User: Which surface of bacterial ferritin from Synechocystis sp. does this nanobody cover?

Target: MKGKPAVLAQLHKLLRGELAARDQYFIHSRMYQDWGLEKLYSRIDHEMQDETAHASLLIERILFLEETPDLSQQDPIRVGKTVPEMLQYDLDYEYEVIANLKEAMAVCEQEQDYQSRDLLLKILADTEEDHAYWLEKQLGLIEKIGLQNYLQSQMS

Starting nanobody: QLQLVESGGGLVQAGGSMRLSCAASGTFDIFIMGWHRQAPGKQRELVAKIAFDKPKYDDSVKGRFTISRDNTKNTVYLQMNSLKVEDTAVYYCAAQLVEDPGKRYWGQGTQVTVSS

In silico complex, binder last:
């Protein structure tokens, strides 16, 4: 089935975003592991795996729409230096992905690509209600108990 | 600036024991303290580290070396037992701060020589 150009452009934009999030979380998760913050490592490694799964779904949809996925453009990533900065950079990127998902869903609706819209709604639910919400709670906890207590709480 | 001062190195016969100490200056919130070593012609490698009260050891020293930390003195210790000639190296103290764990601070090093 030949996809609409406007929808395919949005799917490629989202794919770049999911892969950038994956790579950023990959680096941050390994930094947490090196520092002995096993709970942060485990959770961010799981988030990295979720971003890989979202990228896989986007690739499958692009291929169904008879387009070859194109990663000649890549989104930049931001590696933090401190635990709060790393969490904030991850949260900022989740907010950017949320905005891009909502824009892409509007384009899917306009082009009557309801199957792509439905796929993006599922990804949006994961991004808002699981990824971003969890990051918000971590930053909030740091404010309430302080960084040293937070770090100790994130060890095994 | 955080400064690290090692002590306790020297010459010891194989099978013997030695204790290294490292004191951190100031009132910094220290996340990780540890020991690395560098043998002649080799790269510096981790020996042991302790994040708060949780130690981690390189496999080559596990069961022979013990790292411990006195947070009231900002001091880390390395108790080295059953020493081997292969343990001969310059031993460096290292620290990483709570507020900037990506930056590692180093001591000047102390020589440990294990004779047969």
């Amino acid at each position: 089935m030949k996809g609409k150009p406007a929808v395919l452009a949005q799917l490629h934009k989202l794919l770049r975003g999911e892969l950038a999030a994956r790579d950023q979380y990959f680096i941050h998760s390994r930094m947490y592991q090196d520092w002995g913050l096993e709970k942060l490592y485990s959770r961010i490694d799981h988030e990295m795996q979720d971003e890989t799964a979202h990228a896989s779904l986007l690739i499958e949809r692009i291929l169904f729409l008879e387009e070859t996925p194109d990663l000649s453009q890549q989104d930049p990533i931001r590696v933090g230096k401190t635990v709060p900065e790393m969490l904030q950079y991850d949260l900022d990127y989740e907010y950017e992905v949320i905005a891009n998902l909502k824009e892409a869903m509007a384009v899917c609706e306009q082009e009557q690509d309801y199957q792509s819209r439905d796929l993006l709604l599922k990804i949006l639910a994961d991004t808002e209600e699981d990824h971003a919400y969890w990051l918000e709670k971590q930053l909030g906890l740091i404010e309430k108990i302080g960084l040293q207590n937070y770090l100790q709480s994130q060890m095994s | 600036q955080l400064q690290l001062v090692e002590s306790g190195g020297g010459l010891v016969q194989a099978g013997g024991s030695m204790r290294l100490s490292c004191a951190a200056s100031g009132t910094f919130d220290i996340f990780i303290m540890g020991w690395h070593r560098q043998a002649p012609g080799k790269q510096r490698e981790l020996v042991a580290k302790i994040a708060f009260d949780k130690p981690k050891y390189d496999d080559s020293v596990k069961g022979r070396f013990t790292i411990s930390r006195d947070n009231t003195k900002n001091t880390v210790y390395l108790q080295m037992n059953s020493l081997k000639v292969e343990d001969t190296a310059v031993y460096y103290c290292a620290a990483q701060l709570v507020e900037d764990p990506g930056k590692r601070y180093w001591g000047q090093g102390t020589q440990v020589t294990v004779s047969s």

Advisor: It covers a largely helical patch, joining the target's Asp34, Trp35 and Leu37 to its C-terminal stretch from Leu147 to Met155. Every structure and outcome here comes from prediction, with nothing measured. Numbering runs sequentially along each chain, without an antibody scheme.

User: What do the binder edits F52Y and P101L do?

Advisor: Phe52 in CDR2 lies against target Gln148, Leu151, Gln152 and Met155, and Pro101 in CDR3 against target Trp35. This step scores far above the start and becomes the working design. Tyr52 keeps Gln152 and Met155, Leu101 keeps Trp35, and binder Gly102 gains a backbone hydrogen bond with target Lys81. Removing proline may free the loop to make that bond, though neither edit is tested alone.

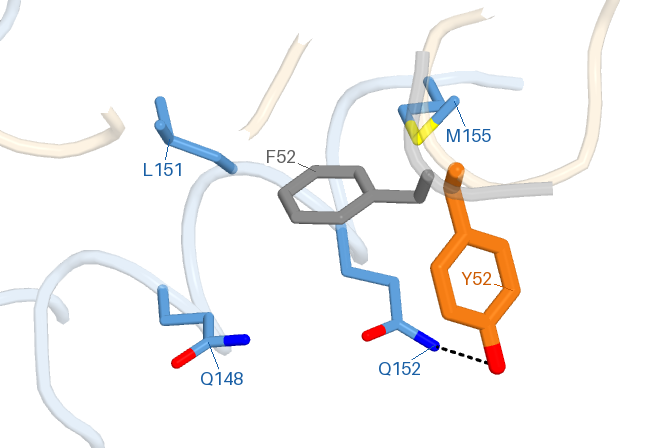
F52Y beside target Gln148, Leu151, Gln152 and Met155, with the old side chain gray, the new one orange and target residues blue. In every panel, a dashed line is a polar contact in that particular model; the discussion ignores those that don't recur across predictions.

User: What about D100L and K103V in CDR3?

Advisor: Asp100 touches target Thr82, while Lys103 has no regular partner. The pair scores far below the working design, with no reliable placement on the target, so no contacts explain the drop.

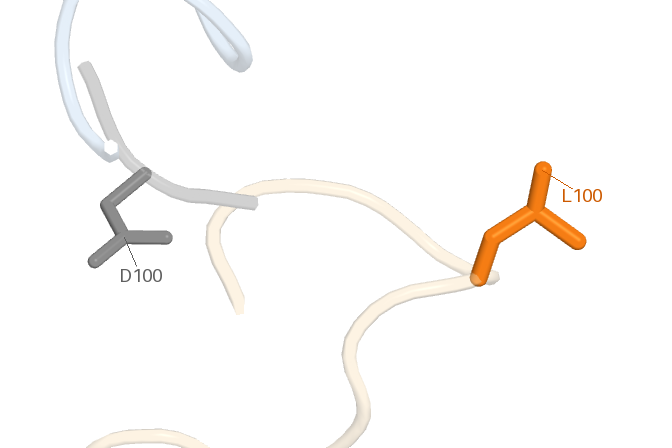
D100L, with the old binder overlaid on the new pose and no target residue near enough to draw.

User: And F28Y with G102S?

Advisor: Phe28 in CDR1 makes no lasting contact, and Gly102 bonds to the backbone of target Lys81. The result scores above the working design, and both edits carry forward. Ser102 hydrogen-bonds to that backbone and also rests against Lys81. Tyr28 still lacks a partner, so a snugger CDR3 is a plausible but unproven cause.

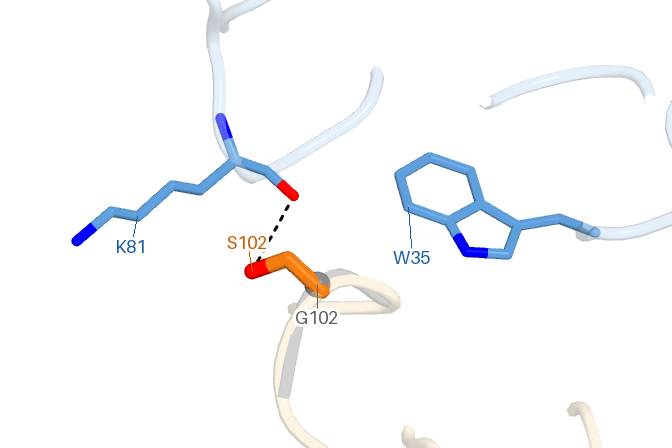
G102S beside target Trp35 and Lys81.

User: How do I32V and L101I fare?

Advisor: Ile32 in CDR1 and Leu101 both lean on target Trp35. This step scores far below the working design and yields no dependable pose. Both replacements are hydrophobic, which suggests that length or branching matters around the indole ring.

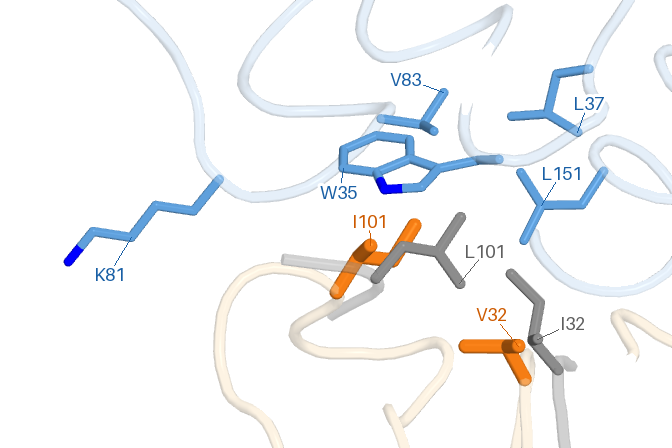
L101I and I32V with target Trp35, Leu37, Lys81, Val83 and Leu151.

User: What happens with Y52L and D100T?

Advisor: Tyr52 contacts target Gln152 and Met155, and Asp100 meets target Thr82. The variant scores slightly above the working design and replaces it. Leu52 keeps both partners, and Thr100 hydrogen-bonds to the backbone of target Lys81. Binder Lys54 gains a bond to the backbone of target Ser156, and binder Ser102 reaches target Trp35. These additions may explain the small gain.

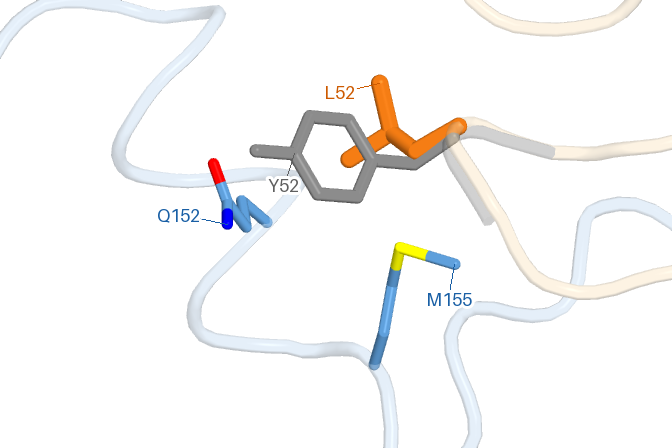
Y52L beside target Gln152 and Met155.

User: And Q96T with T100G?

Advisor: Gln96 in CDR3 grazes target Trp35, and Thr100 bonds to target Lys81. Together the edits score far below the working design. Neither new residue holds a contact, binder Ile32 leaves Trp35, and binder Lys49 loses target Asp34. A loosened CDR3 may shift the whole interface.

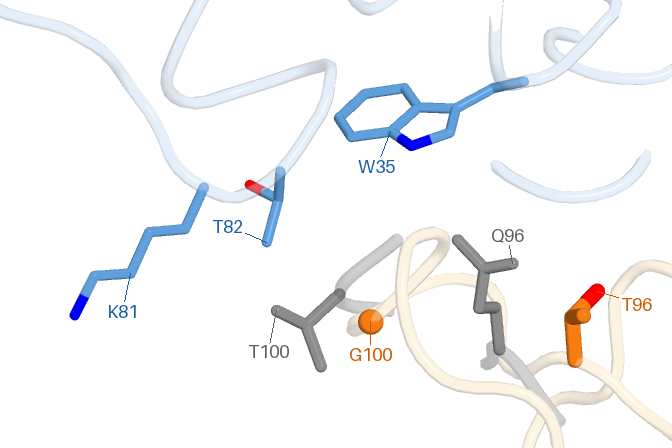
T100G and Q96T with target Trp35, Lys81 and Thr82.

User: What about I32E and S102G?

Advisor: Both old residues touch target Trp35, and Ser102 also holds target Lys81. The step scores far below the working design, without a convincing pose. Burying a carboxylate against tryptophan is probably costly, though losing the serine may contribute.

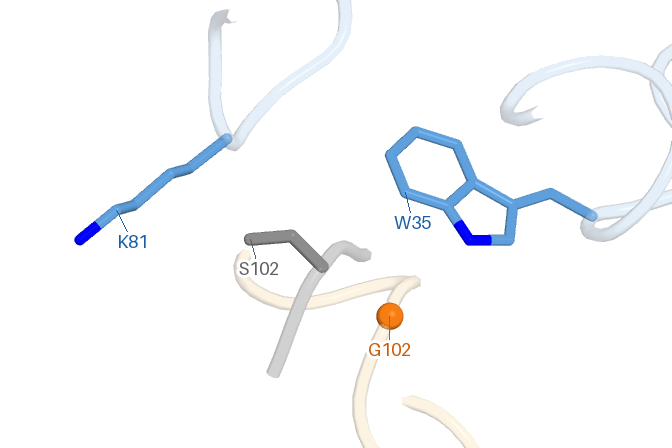
S102G beside target Trp35 and Lys81.

User: How about Q96L with T100D?

Advisor: Gln96 only brushes target Trp35, while Thr100 bonds to target Lys81. This pair scores far below the working design and cannot be placed reliably. Earlier designs accommodate Asp100, so suspicion falls on losing the polar Gln96, though that edit is not isolated.

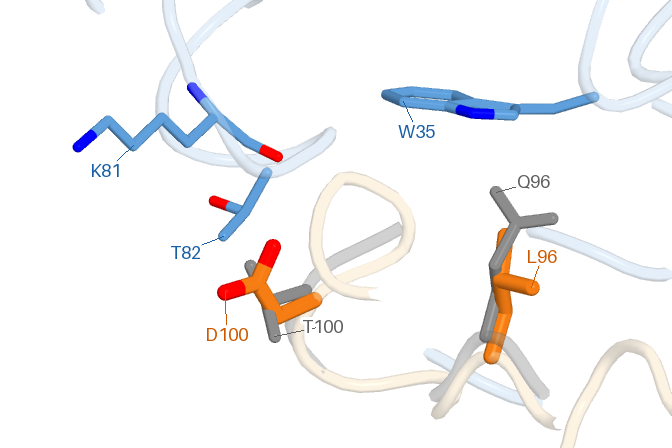
T100D and Q96L with target Trp35, Lys81 and Thr82.

User: What do T100Y and S102M do?

Advisor: Both old residues hydrogen-bond to the backbone of target Lys81, and Ser102 also meets target Trp35. The variant scores below the working design. Tyr100 lies against Lys81, and Met102 touches target Met31, Trp35 and Lys81, but those hydrogen bonds vanish. The added bulk apparently fails to compensate.

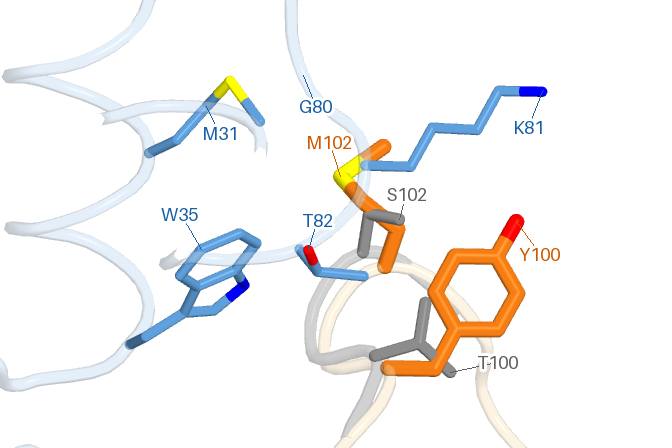
S102M and T100Y with target Met31, Trp35, Lys81 and Thr82.

User: And I32G with A51V?

Advisor: Ile32 rests on target Trp35, and Ala51 in CDR2 skims target Trp35 and Met155. The result scores far below the working design, with no trustworthy pose. Glycine probably leaves a gap beside the ring, and valine may crowd its neighbours.

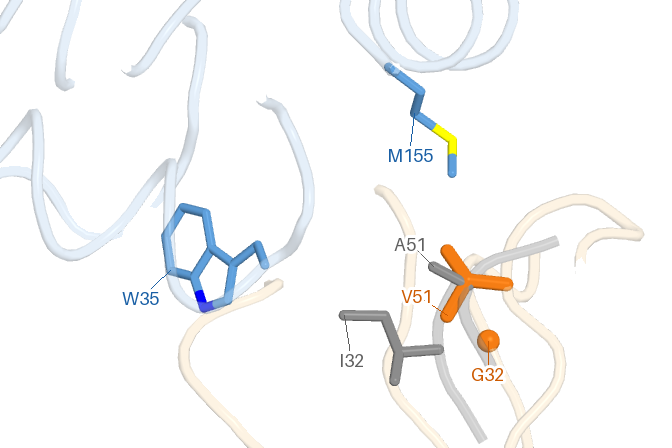
A51V and I32G with target Trp35 and Met155.

User: What comes of L52F and K103V?

Advisor: Leu52 touches target Gln152 and Met155, while Lys103 has no stable partner. This step scores about level with the working design, which stays. Phe52 keeps the same partners, suggesting that either hydrophobic side chain fits, and Val103 remains unengaged. Binder Arg104 gains a salt bridge to target Asp34, perhaps offsetting hydrogen bonds lost from binder Lys54 and Thr100.

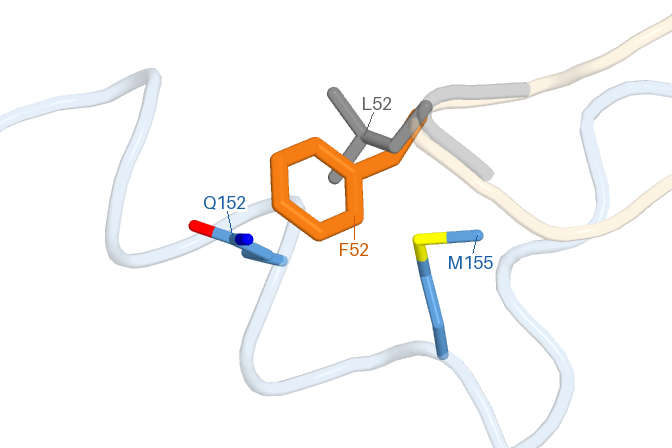
L52F beside target Gln152 and Met155.

User: What about K49S and E99T?

Advisor: Lys49 in CDR2 forms a salt bridge with target Asp34 and hydrogen-bonds to its backbone. Glu99 in CDR3 grazes target Thr82 and Leu147. The pair scores far below the working design. Thr99 remains marginal, while Ser49 loses Asp34. That loss is the likelier cause, even though binder Lys56 and Arg104 now engage the aspartate.

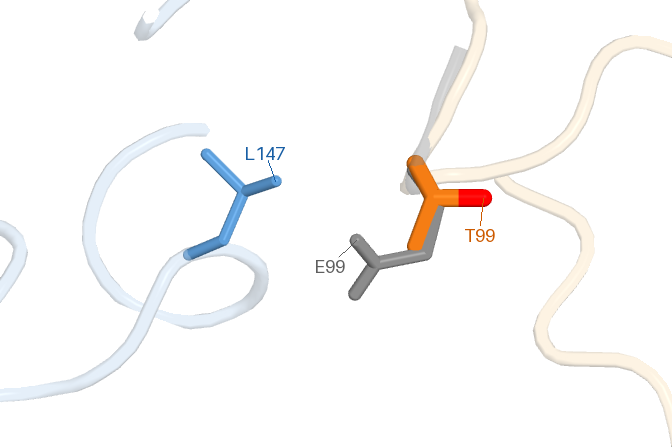
E99T beside target Leu147.

User: And K54Y with E99Y?

Advisor: Lys54 in CDR2 lies along target Met155 and bonds to target Ser156, while Glu99 brushes target Thr82 and Leu147. These edits score far below the working design. Tyr54 keeps only Met155, Tyr99 settles on Leu147, and binder Thr100 loses its hydrogen bond. The same bonds vanish harmlessly with L52F and K103V, so altered charge or bulk may matter more.

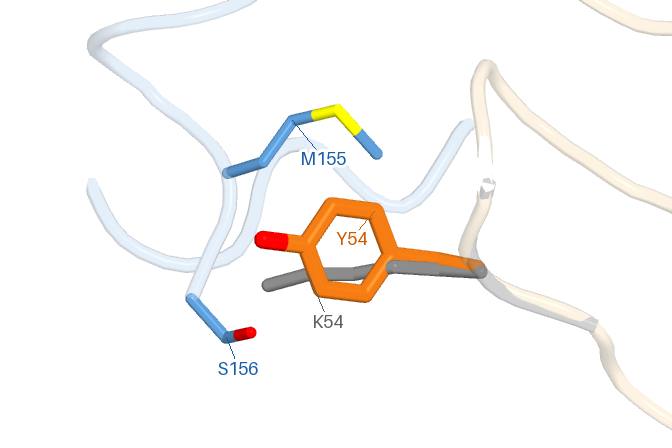
K54Y beside target Met155 and Ser156.

User: How do F31I and T100W fare?

Advisor: Phe31 in CDR1 nestles among target Leu37, Leu151 and Met155, and Thr100 bonds to target Lys81. The variant scores far below the working design, and no credible pose emerges. Isoleucine may cover that hydrophobic patch poorly, or tryptophan may be too large for the loop.

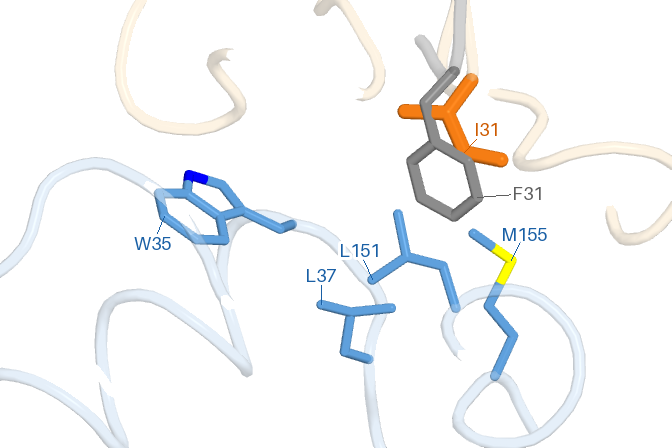
F31I with target Trp35, Leu37, Leu151 and Met155.

User: What about Y28F and L52F?

Advisor: Tyr28 has no consistent contact, and Leu52 meets target Gln152 and Met155. The step scores roughly the same as the working design and is not kept. Both phenylalanines behave like the residues they replace, so these positions look tolerant, although binder Lys54 and Thr100 lose their hydrogen bonds.

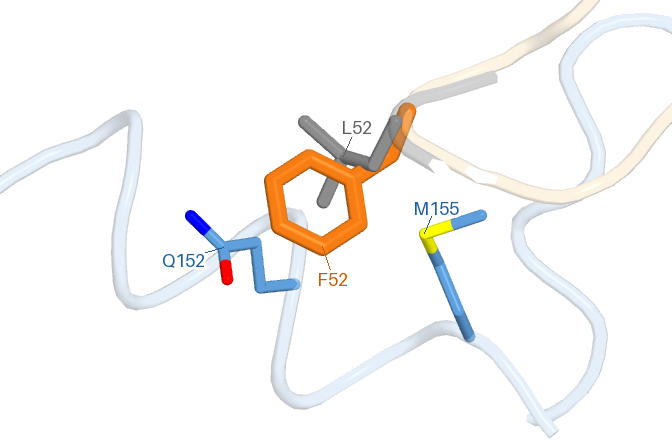
L52F with target Gln152 and Met155.

User: And T100L with K103V?

Advisor: Thr100 bonds to target Lys81, and Lys103 holds nothing steadily. This scores about even with the working design, which is retained. Leu100 leans on Lys81, Val103 stays free, and binder Arg104 pairs with target Asp34, possibly compensating for the lost bond. Leu100 and Val103 fare far worse in the second step, so their effect seems to depend on the surrounding sequence.

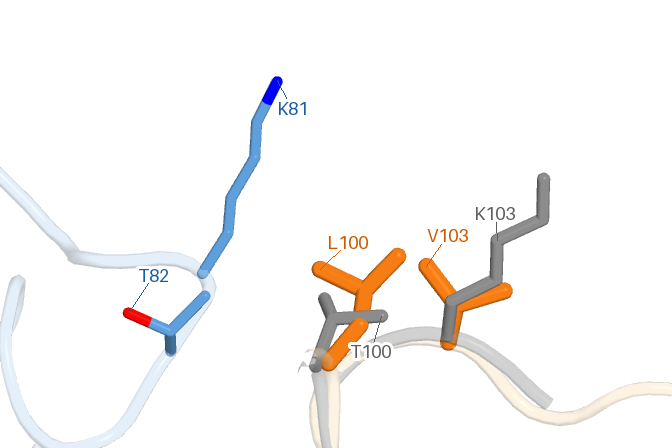
T100L and K103V with target Lys81 and Thr82.

User: What do V98M and T100S do?

Advisor: Val98 in CDR3 sits against target Leu147, Gln148 and Leu151, while Thr100 bonds to target Lys81. The result scores far below the working design. Met98 loses Leu147, Ser100 only skims target Lys81 and Thr82, and binder Leu52 leaves target Gln152. Compact valine may fit this helix better than a long, flexible chain.

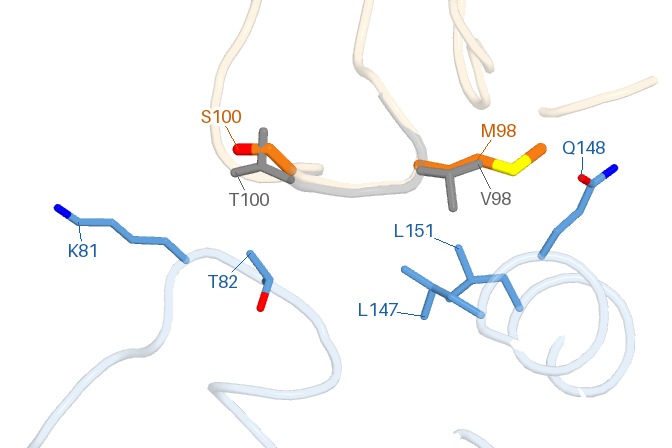
V98M and T100S with target Lys81, Thr82, Leu147, Gln148 and Leu151.

User: How about F31Y and T100M?

Advisor: Phe31 contacts target Leu37, Leu151 and Met155, and Thr100 holds the backbone of target Lys81. The pair scores below the working design. Tyr31 trades Met155 for target Trp35, hydrogen-bonding to its backbone, while Met100 touches target Lys81 and Thr82 without a hydrogen bond. The new hydroxyl may draw the ring away from the target's C-terminus, though either edit could be responsible.

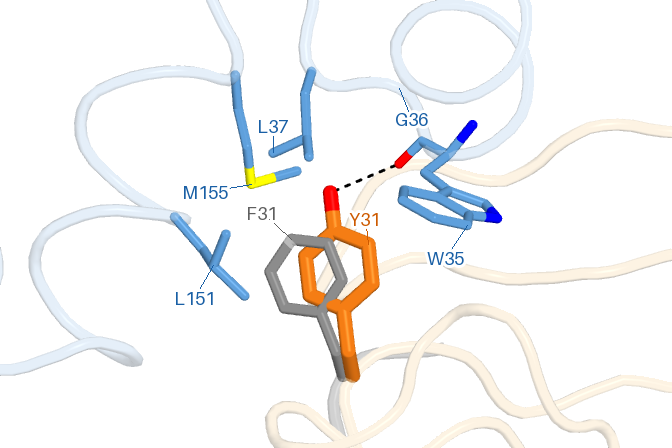
F31Y with target Trp35, Leu37, Leu151 and Met155.

User: And V98Y with E99H?

Advisor: Val98 covers target Leu147, Gln148 and Leu151, and Glu99 lightly touches target Thr82 and Leu147. This step scores below the working design. Tyr98 keeps Gln148 and hydrogen-bonds to target Gln152 but abandons both leucines, while His99 stays peripheral. Binder Phe31 also loses Leu151. New polar contacts seem a poor exchange for that hydrophobic cover.

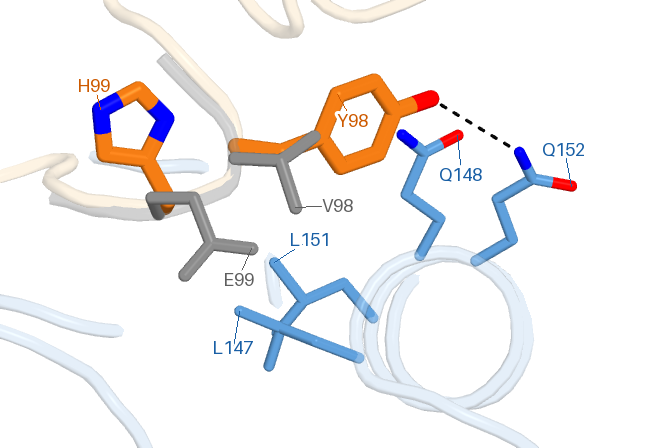
V98Y and E99H with target Leu147, Gln148, Leu151 and Gln152.

User: Which design is best overall?

Advisor: The one carrying F28Y, F52L, D100T, P101L and G102S. It scores far above the start, and its predicted interface is moderately confident.

Final sequence: QLQLVESGGGLVQAGGSMRLSCAASGTYDIFIMGWHRQAPGKQRELVAKIALDKPKYDDSVKGRFTISRDNTKNTVYLQMNSLKVEDTAVYYCAAQLVETLSKRYWGQGTQVTVSS

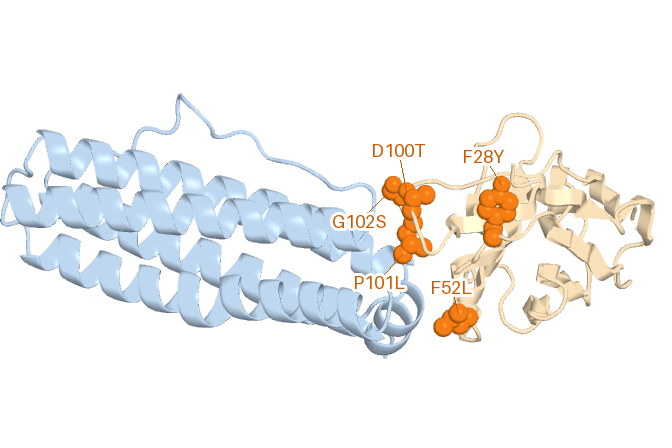
The whole final complex, with the target pale blue, the binder pale orange and side chains that differ from the start as orange spheres.

User: So what does this target want from a binder?

Advisor: The edits come in pairs, so individual roles are inferred. The predictions favor closely fitted hydrophobic side chains: binder Ile32 and Leu101 on target Trp35, binder Phe31 among target Leu37, Leu151 and Met155, and compact binder Val98 against target Leu147 and Leu151. Binder position 52 accepts leucine or phenylalanine.

Around that core, they favor binder Lys49 paired with target Asp34, binder Lys54 along the target's C-terminus, and the small, polar Thr100 and Ser102 of the binder at the backbone of target Lys81, although leucine can serve at 100 in some settings. They argue against shrinking, rebranching or charging the hydrophobic residues on Trp35, replacing binder Phe31, Gln96 or either interface lysine, and adding bulk at binder positions 98 or 102.